Engineer: What surface does this nanobody cover?

Analyst: A patch of strands and neighbouring loops on an SRPBCC family protein from Nocardia. The structures and every change in binding are predictions, not measurements.

Engineer: The target sequence is MAERSVAVRARVRDLDPDTAFARLRDFPSYAEHAEVVREISLATDADGNQVSSWSVWFRNGLLQWTERDVVDPVTRTLSFEQVTGDLARFDGAWRVSDHDGAVTVHFDAVVDLGIPSLADMLDPLAERTLRTNTTGILRGLFGLGIEFGGPAA

The starting nanobody is QVQLVESGGGSVQPGGSLRLSCVVSGYTPSVVIVGWFRQVPGKGLEWVSGILRSIDLAYYADSVKGRFTISQDNAKNTVYLQMNSLKPEDTAMYYCAARPPYTRGSSGFAYWGKGTQVTVSS

Modelled complex:
Amino acid sequence: MAERSVAVRARVRDLDPDTAFARLRDFPSYAEHAEVVREISLATDADGNQVSSWSVWFRNGLLQWTERDVVDPVTRTLSFEQVTGDLARFDGAWRVSDHDGAVTVHFDAVVDLGIPSLADMLDPLAERTLRTNTTGILRGLFGLGIEFGGPAA
Amino acid sequence: QVQLVESGGGSVQPGGSLRLSCVVSGYTPSVVIVGWFRQVPGKGLEWVSGILRSIDLAYYADSVKGRFTISQDNAKNTVYLQMNSLKPEDTAMYYCAARPPYTRGSSGFAYWGKGTQVTVSS
Repeated sequence: MAERSVAVRARVRDLDPDTAFARLRDFPSYAEHAEVVREISLATDADGNQVSSWSVWFRNGLLQWTERDVVDPVTRTLSFEQVTGDLARFDGAWRVSDHDGAVTVHFDAVVDLGIPSLADMLDPLAERTLRTNTTGILRGLFGLGIEFGGPAA
Repeated sequence: QVQLVESGGGSVQPGGSLRLSCVVSGYTPSVVIVGWFRQVPGKGLEWVSGILRSIDLAYYADSVKGRFTISQDNAKNTVYLQMNSLKPEDTAMYYCAARPPYTRGSSGFAYWGKGTQVTVSS
């Protein structure tokens, strides 16, 4: 078992869902709000898809990857898939839901460092790190008005 | 083209030490992980140790943990495997291998050295 699923759920107070989604998808701004993010840059590939290139501090070095990002503004979903980079697998989605004024940010991803025979041990580290980094990014983007919870929240 | 050349193999008594070197040449940003594998004649290939170069993260198979140490010197494009407390069951041909960055359709360790023999016997 070389893959790990990560899920983060957070309530965002006093913000409409479209504004929350706009902040969430403004990837280059993450470097201003989360120390773990060194830099994110955007480009467009030959097919017109958004491509983002990420540099993230991990231990005493950088993990780097490029992903394809697909935005569905109707569902407020940004789906992503690594197209090249340091990870063996990294794909998932950011989503904003609105249930009777309760705005919730959802992050769901699968991550795999690609480390043979130690996947069970090192993949829990990757899972914990991704969860911690994602939580830090969301706190930076939304400030004290964000509340983290379990799968239903 | 990435090329890997192992050295440092040889014969040693049980309890002895050897240090293997793996010199990585070619386009080195195309190497994310360097790993060591070993093969005893008539048996399958066994993963031993690896290092994710950009973050200096080392990892080991249970059979060698505590006895072997992987390290790197990026100025020399070299990965080392320090093997201490060697046992007869460590006797094998040792291969250095490299995993490039992920791409769609890619497979894991794509580049391999020709190997260096380690023999542990009385």

Numbering runs sequentially along each chain, not by an antibody scheme. How would binding shift with L52K/D56G/P101K in the binder?

Analyst: It is predicted to weaken greatly. Originally, CDR2's L52 grazes target L63, D56 has no steady partner, and CDR3's P101 rests on target G85. The variant has no reliable placement, and no single edit can be blamed.

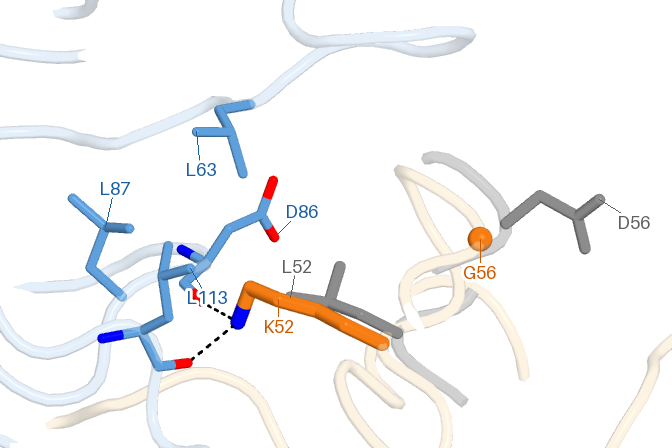
L52K/D56G near target L63, D86, L87 and L113, with old side chains gray, new ones orange and target residues blue. Throughout, dashed lines are the polar contacts of just the one model drawn; the text goes by what most predictions agree on, which may be fewer bonds.

Engineer: True or false: V32A/R104Q binds about as well as the baseline, our best design so far.

Analyst: False; predicted binding is far worse. CDR1's V32 lies against target D86, and CDR3's R104 sits near the like-charged target R68. Glutamine should ease that repulsion while alanine offers less packing, but no dependable complex emerges to show either effect.

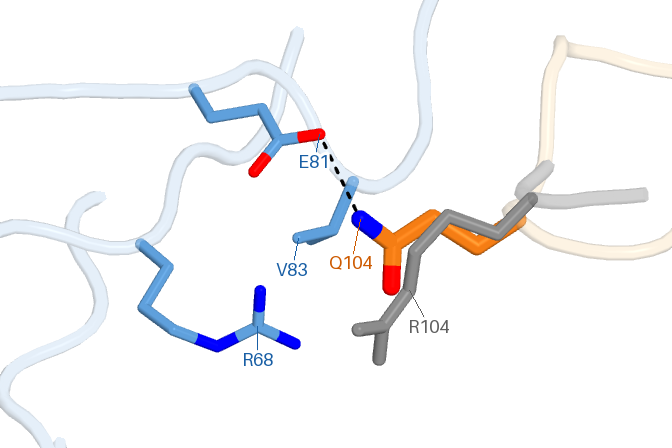
R104Q near target R68, E81 and V83.

Engineer: Would S54L/R99F lose grip?

Analyst: Yes, its modelled grip loosens sharply. S54 and R99 hydrogen-bond to the backbone of target L62 and D86, respectively. Neither new side chain can do that, which may explain the uncertain placement.

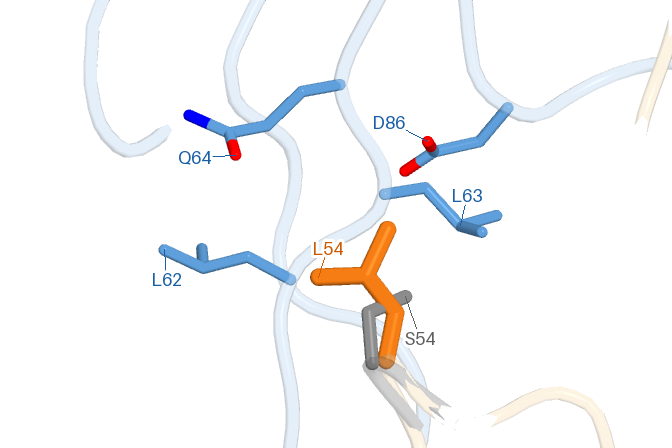
S54L laid onto the earlier pose, near target L62, L63, Q64 and D86.

Engineer: Tighter or looser after P100L?

Analyst: Looser, in the prediction, with no clear binding position. P100 has no steady target contact, so contacts don't explain this. Perhaps its rigid ring shapes CDR3.

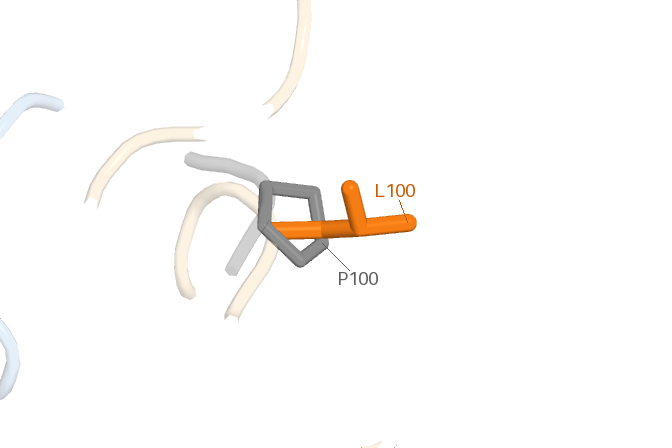
P100L, with no target residue close enough to draw.

Engineer: How would binding shift with I55E?

Analyst: It is expected to weaken greatly. CDR2's I55 nestles against target F58, G61 and L63. Burying a charge on that nonpolar patch is probably costly, and the variant finds no convincing fit.

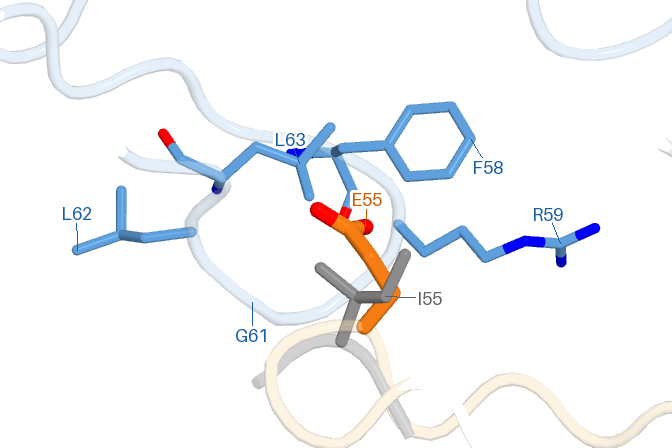
I55E laid onto the earlier pose, near target F58, G61 and L63.

Engineer: True or false: P101K/R104P binds about like the baseline.

Analyst: False; it is predicted to bind better and becomes the baseline. K101 keeps the contact with target G85 and adds a salt bridge to target D86. P104 only brushes target V83, but removes the positive charge near target R68. Either edit could help.

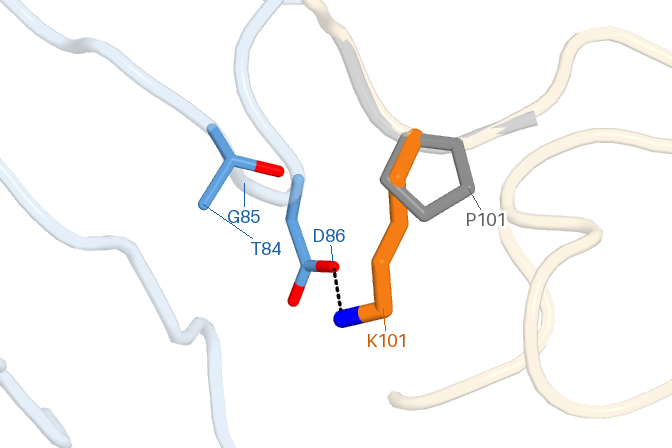
P101K near target T84, G85 and D86.

Engineer: Would L52N/P104F lose grip?

Analyst: Yes, its predicted grip loosens. L52 presses against target L63 in this baseline, whereas polar N52 only grazes target D86. S54 and R99 also lose their hydrogen bonds to the target backbone. F104, like proline, hardly reaches target V83, so L52N is the likelier cause.

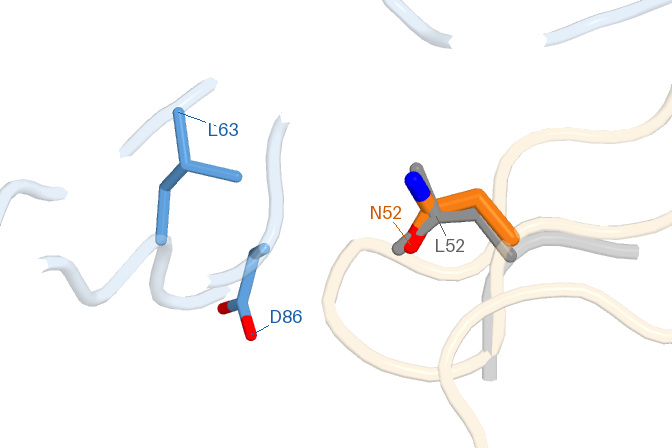
L52N near target L63 and D86.

Engineer: Tighter or looser after D56E/Y102W/F109S?

Analyst: Much looser, as modelled. D56 skims target R59 and N60, and F109 rests on target P116. Y102 lies against target Q82 and V83, its backbone hydrogen-bonding to target T84 and G85. Tryptophan might disturb that arrangement and serine removes a ring, but the variant's placement is too uncertain to tell.

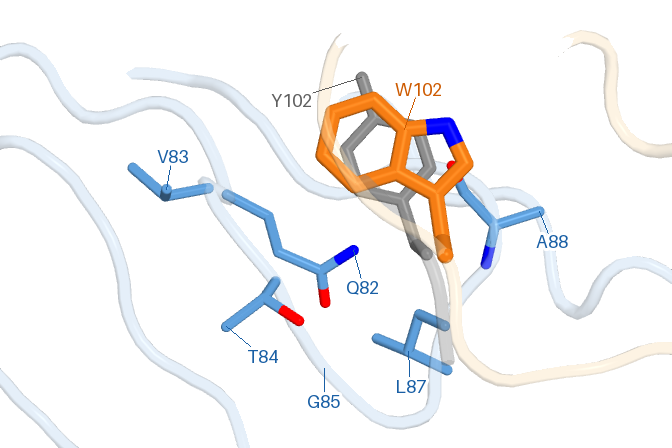
Y102W near target Q82, V83, T84 and G85.

Engineer: How would binding shift with L57V?

Analyst: It is predicted to strengthen, and the edit is kept. V57 retains the contact with target R59 and adds target L125. Binder I33 and L52 gain packing with target G114 and L113, respectively, although Y59 loses target L122. The shorter side chain may let CDR2 settle differently.

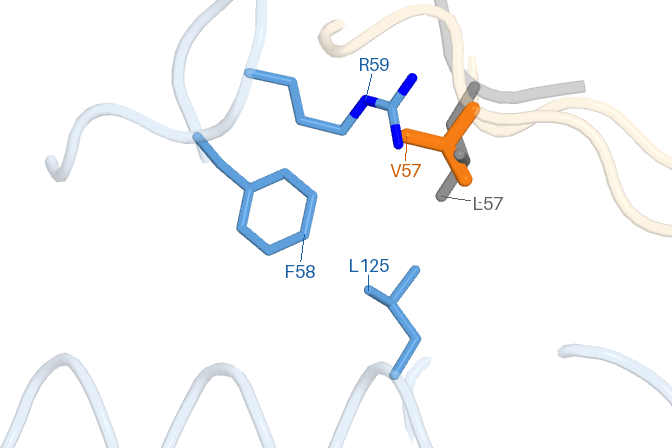
L57V near target F58, R59 and L125.

Engineer: True or false: I55L/Y102S binds about like the baseline.

Analyst: False; computed binding is far worse, with no trustworthy placement. Leucine changes the shape facing target F58, G61 and L63, while serine removes the ring beside target Q82 and V83. Their effects can't be separated.

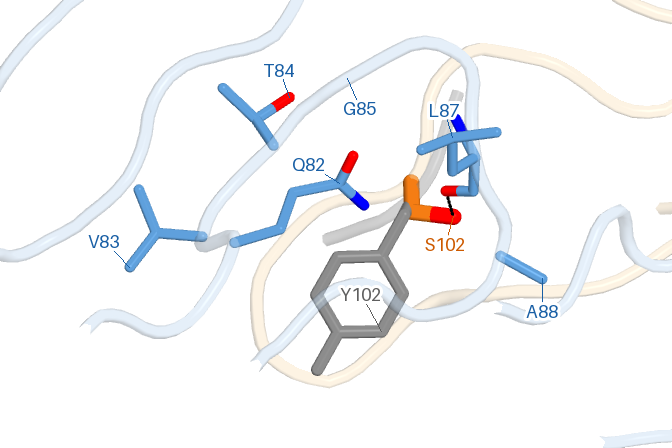
Y102S near target Q82, V83, T84 and G85.

Engineer: Would I55Y/Y59R/Y102K lose grip?

Analyst: Yes, a large loss is predicted. Tyrosine may crowd I55's niche, arginine brings charge where Y59 meets target I115 and D123, and lysine replaces Y102's ring. Without a reliable complex, all three remain suspects.

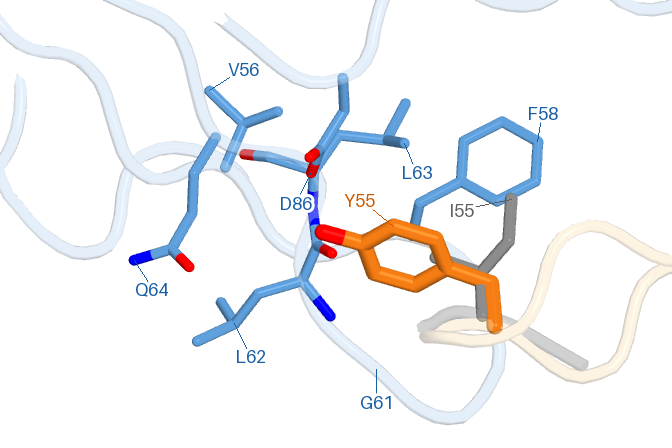
I55Y laid onto the earlier pose, near target F58, G61 and L63.

Engineer: Tighter or looser after L52F/K101R/P104R?

Analyst: Tighter, by prediction, and all three enter the baseline. F52 trades leucine's contact with target L113 for target L63 and D86. R101 preserves the packing against target G85 and the salt bridge to target D86. The restored R104 makes a backbone-to-backbone hydrogen bond with target V83, despite nearby target R68. No edit earns the credit alone.

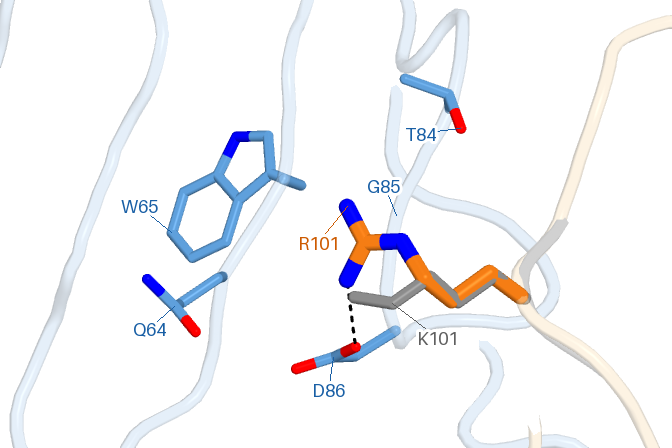
K101R near target T84, G85 and D86.

Engineer: How would binding shift with I33L/Y59W?

Analyst: Hardly at all in the prediction, so the baseline stays. L33 firms up a glancing contact with target I115. W59 keeps target I115 while exchanging target L118 for L113, and binder F37 gains target P116. The extra packing brings no evident benefit.

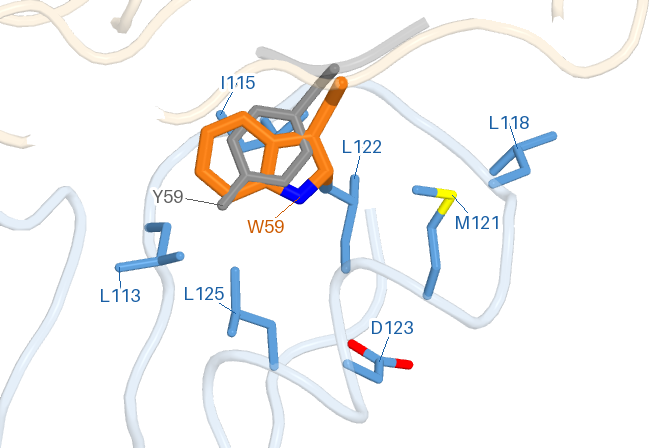
Y59W near target L113, I115 and L118.

Engineer: True or false: F52I/Y59W binds about like the baseline.

Analyst: False; it is predicted to bind far worse. I52 loses the ring's contacts with target L63 and D86, and R99 loses a hydrogen bond to the backbone of target L113. W59 keeps target I115 and L118 and adds L122. Since Y59W is tolerated alongside I33L, F52I is the likelier cause.

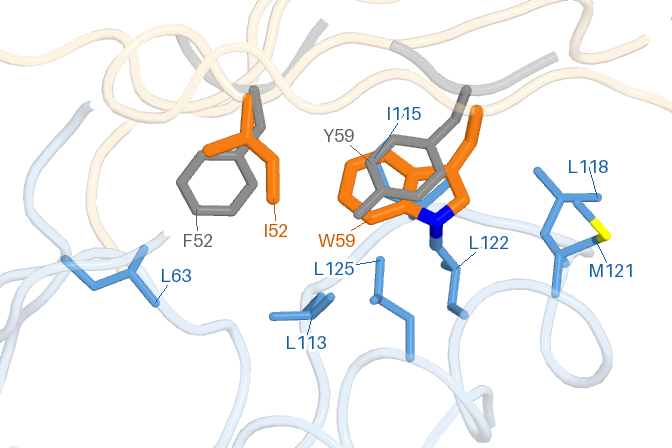
F52I/Y59W near target L63, I115, L118 and L122.

Engineer: Would A58T/R101S lose grip?

Analyst: No, its modelled grip stays about the same, and neither edit is kept. Position 58 has no steady partner either way. S101 only brushes target G85 and D86, giving up the salt bridge, while V57 regains target L125. That bridge appears dispensable here.

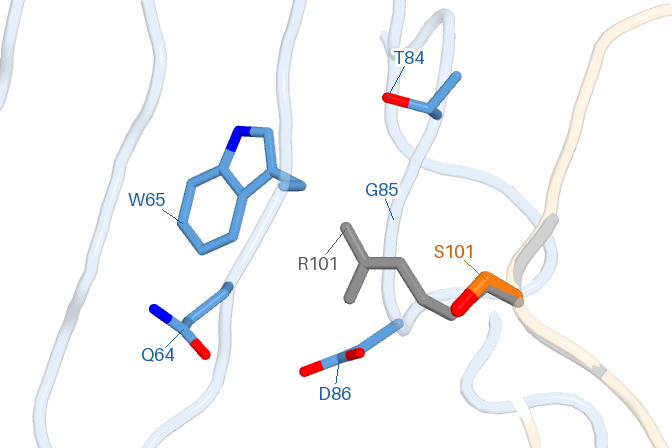
R101S near target T84, G85 and D86.

Engineer: Tighter or looser after Y59F/R104D?

Analyst: Looser, as computed. F59 still meets target I115 and L118. D104 removes the like charge near target R68 but loses the backbone hydrogen bond with target V83. Loop geometry may matter more than charge here, though Y59's missing hydroxyl could contribute.

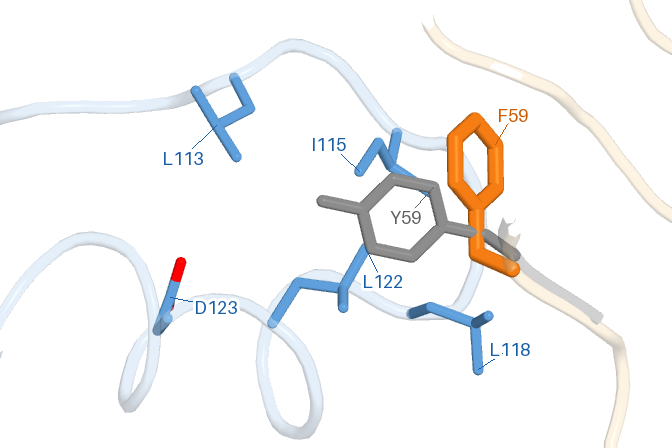
Y59F near target L113, I115 and L118.

Engineer: Which design is best overall?

Analyst: The one carrying L52F/L57V/P101R, predicted to bind far better than the start, with a confidently modelled interface. Its sequence is QVQLVESGGGSVQPGGSLRLSCVVSGYTPSVVIVGWFRQVPGKGLEWVSGIFRSIDVAYYADSVKGRFTISQDNAKNTVYLQMNSLKPEDTAMYYCAARPRYTRGSSGFAYWGKGTQVTVSS

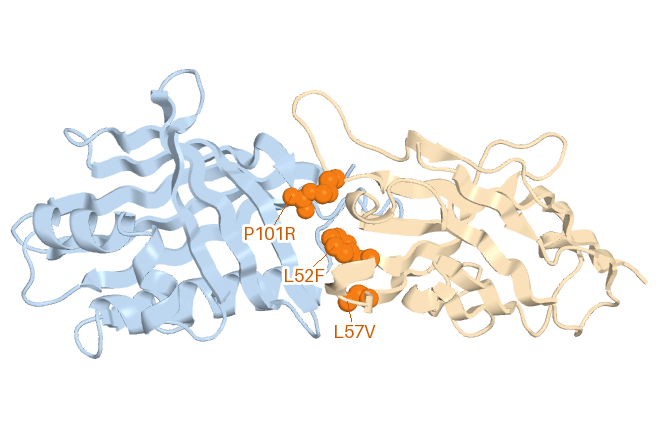
The final complex, target pale blue and binder pale orange, with L52F/L57V/P101R as orange spheres.

Engineer: What does this target want from a binder?

Analyst: The predictions favor nonpolar packing supported by hydrogen bonds to the target backbone. In CDR2, that means aromatic F52 against target L63 and D86, branched I55 against target F58, G61 and L63, compact V57 beside target R59, and an aromatic at 59 over target I115. S54 bonds to target L62, and R99 to target D86 and L113.

In CDR3, Y102 and the backbone of R104 hold the target stretch from Q82 to G85. A positive side chain at 101 pairs with target D86 but seems optional. F109 and framework W47 cover target P116, and V32 meets target D86.

The predictions disfavor glutamate at 55 and leucine in place of P100. They also argue against shrinking F52, replacing Y102, or making S54 and R99 nonpolar, though those warnings rest on combined edits.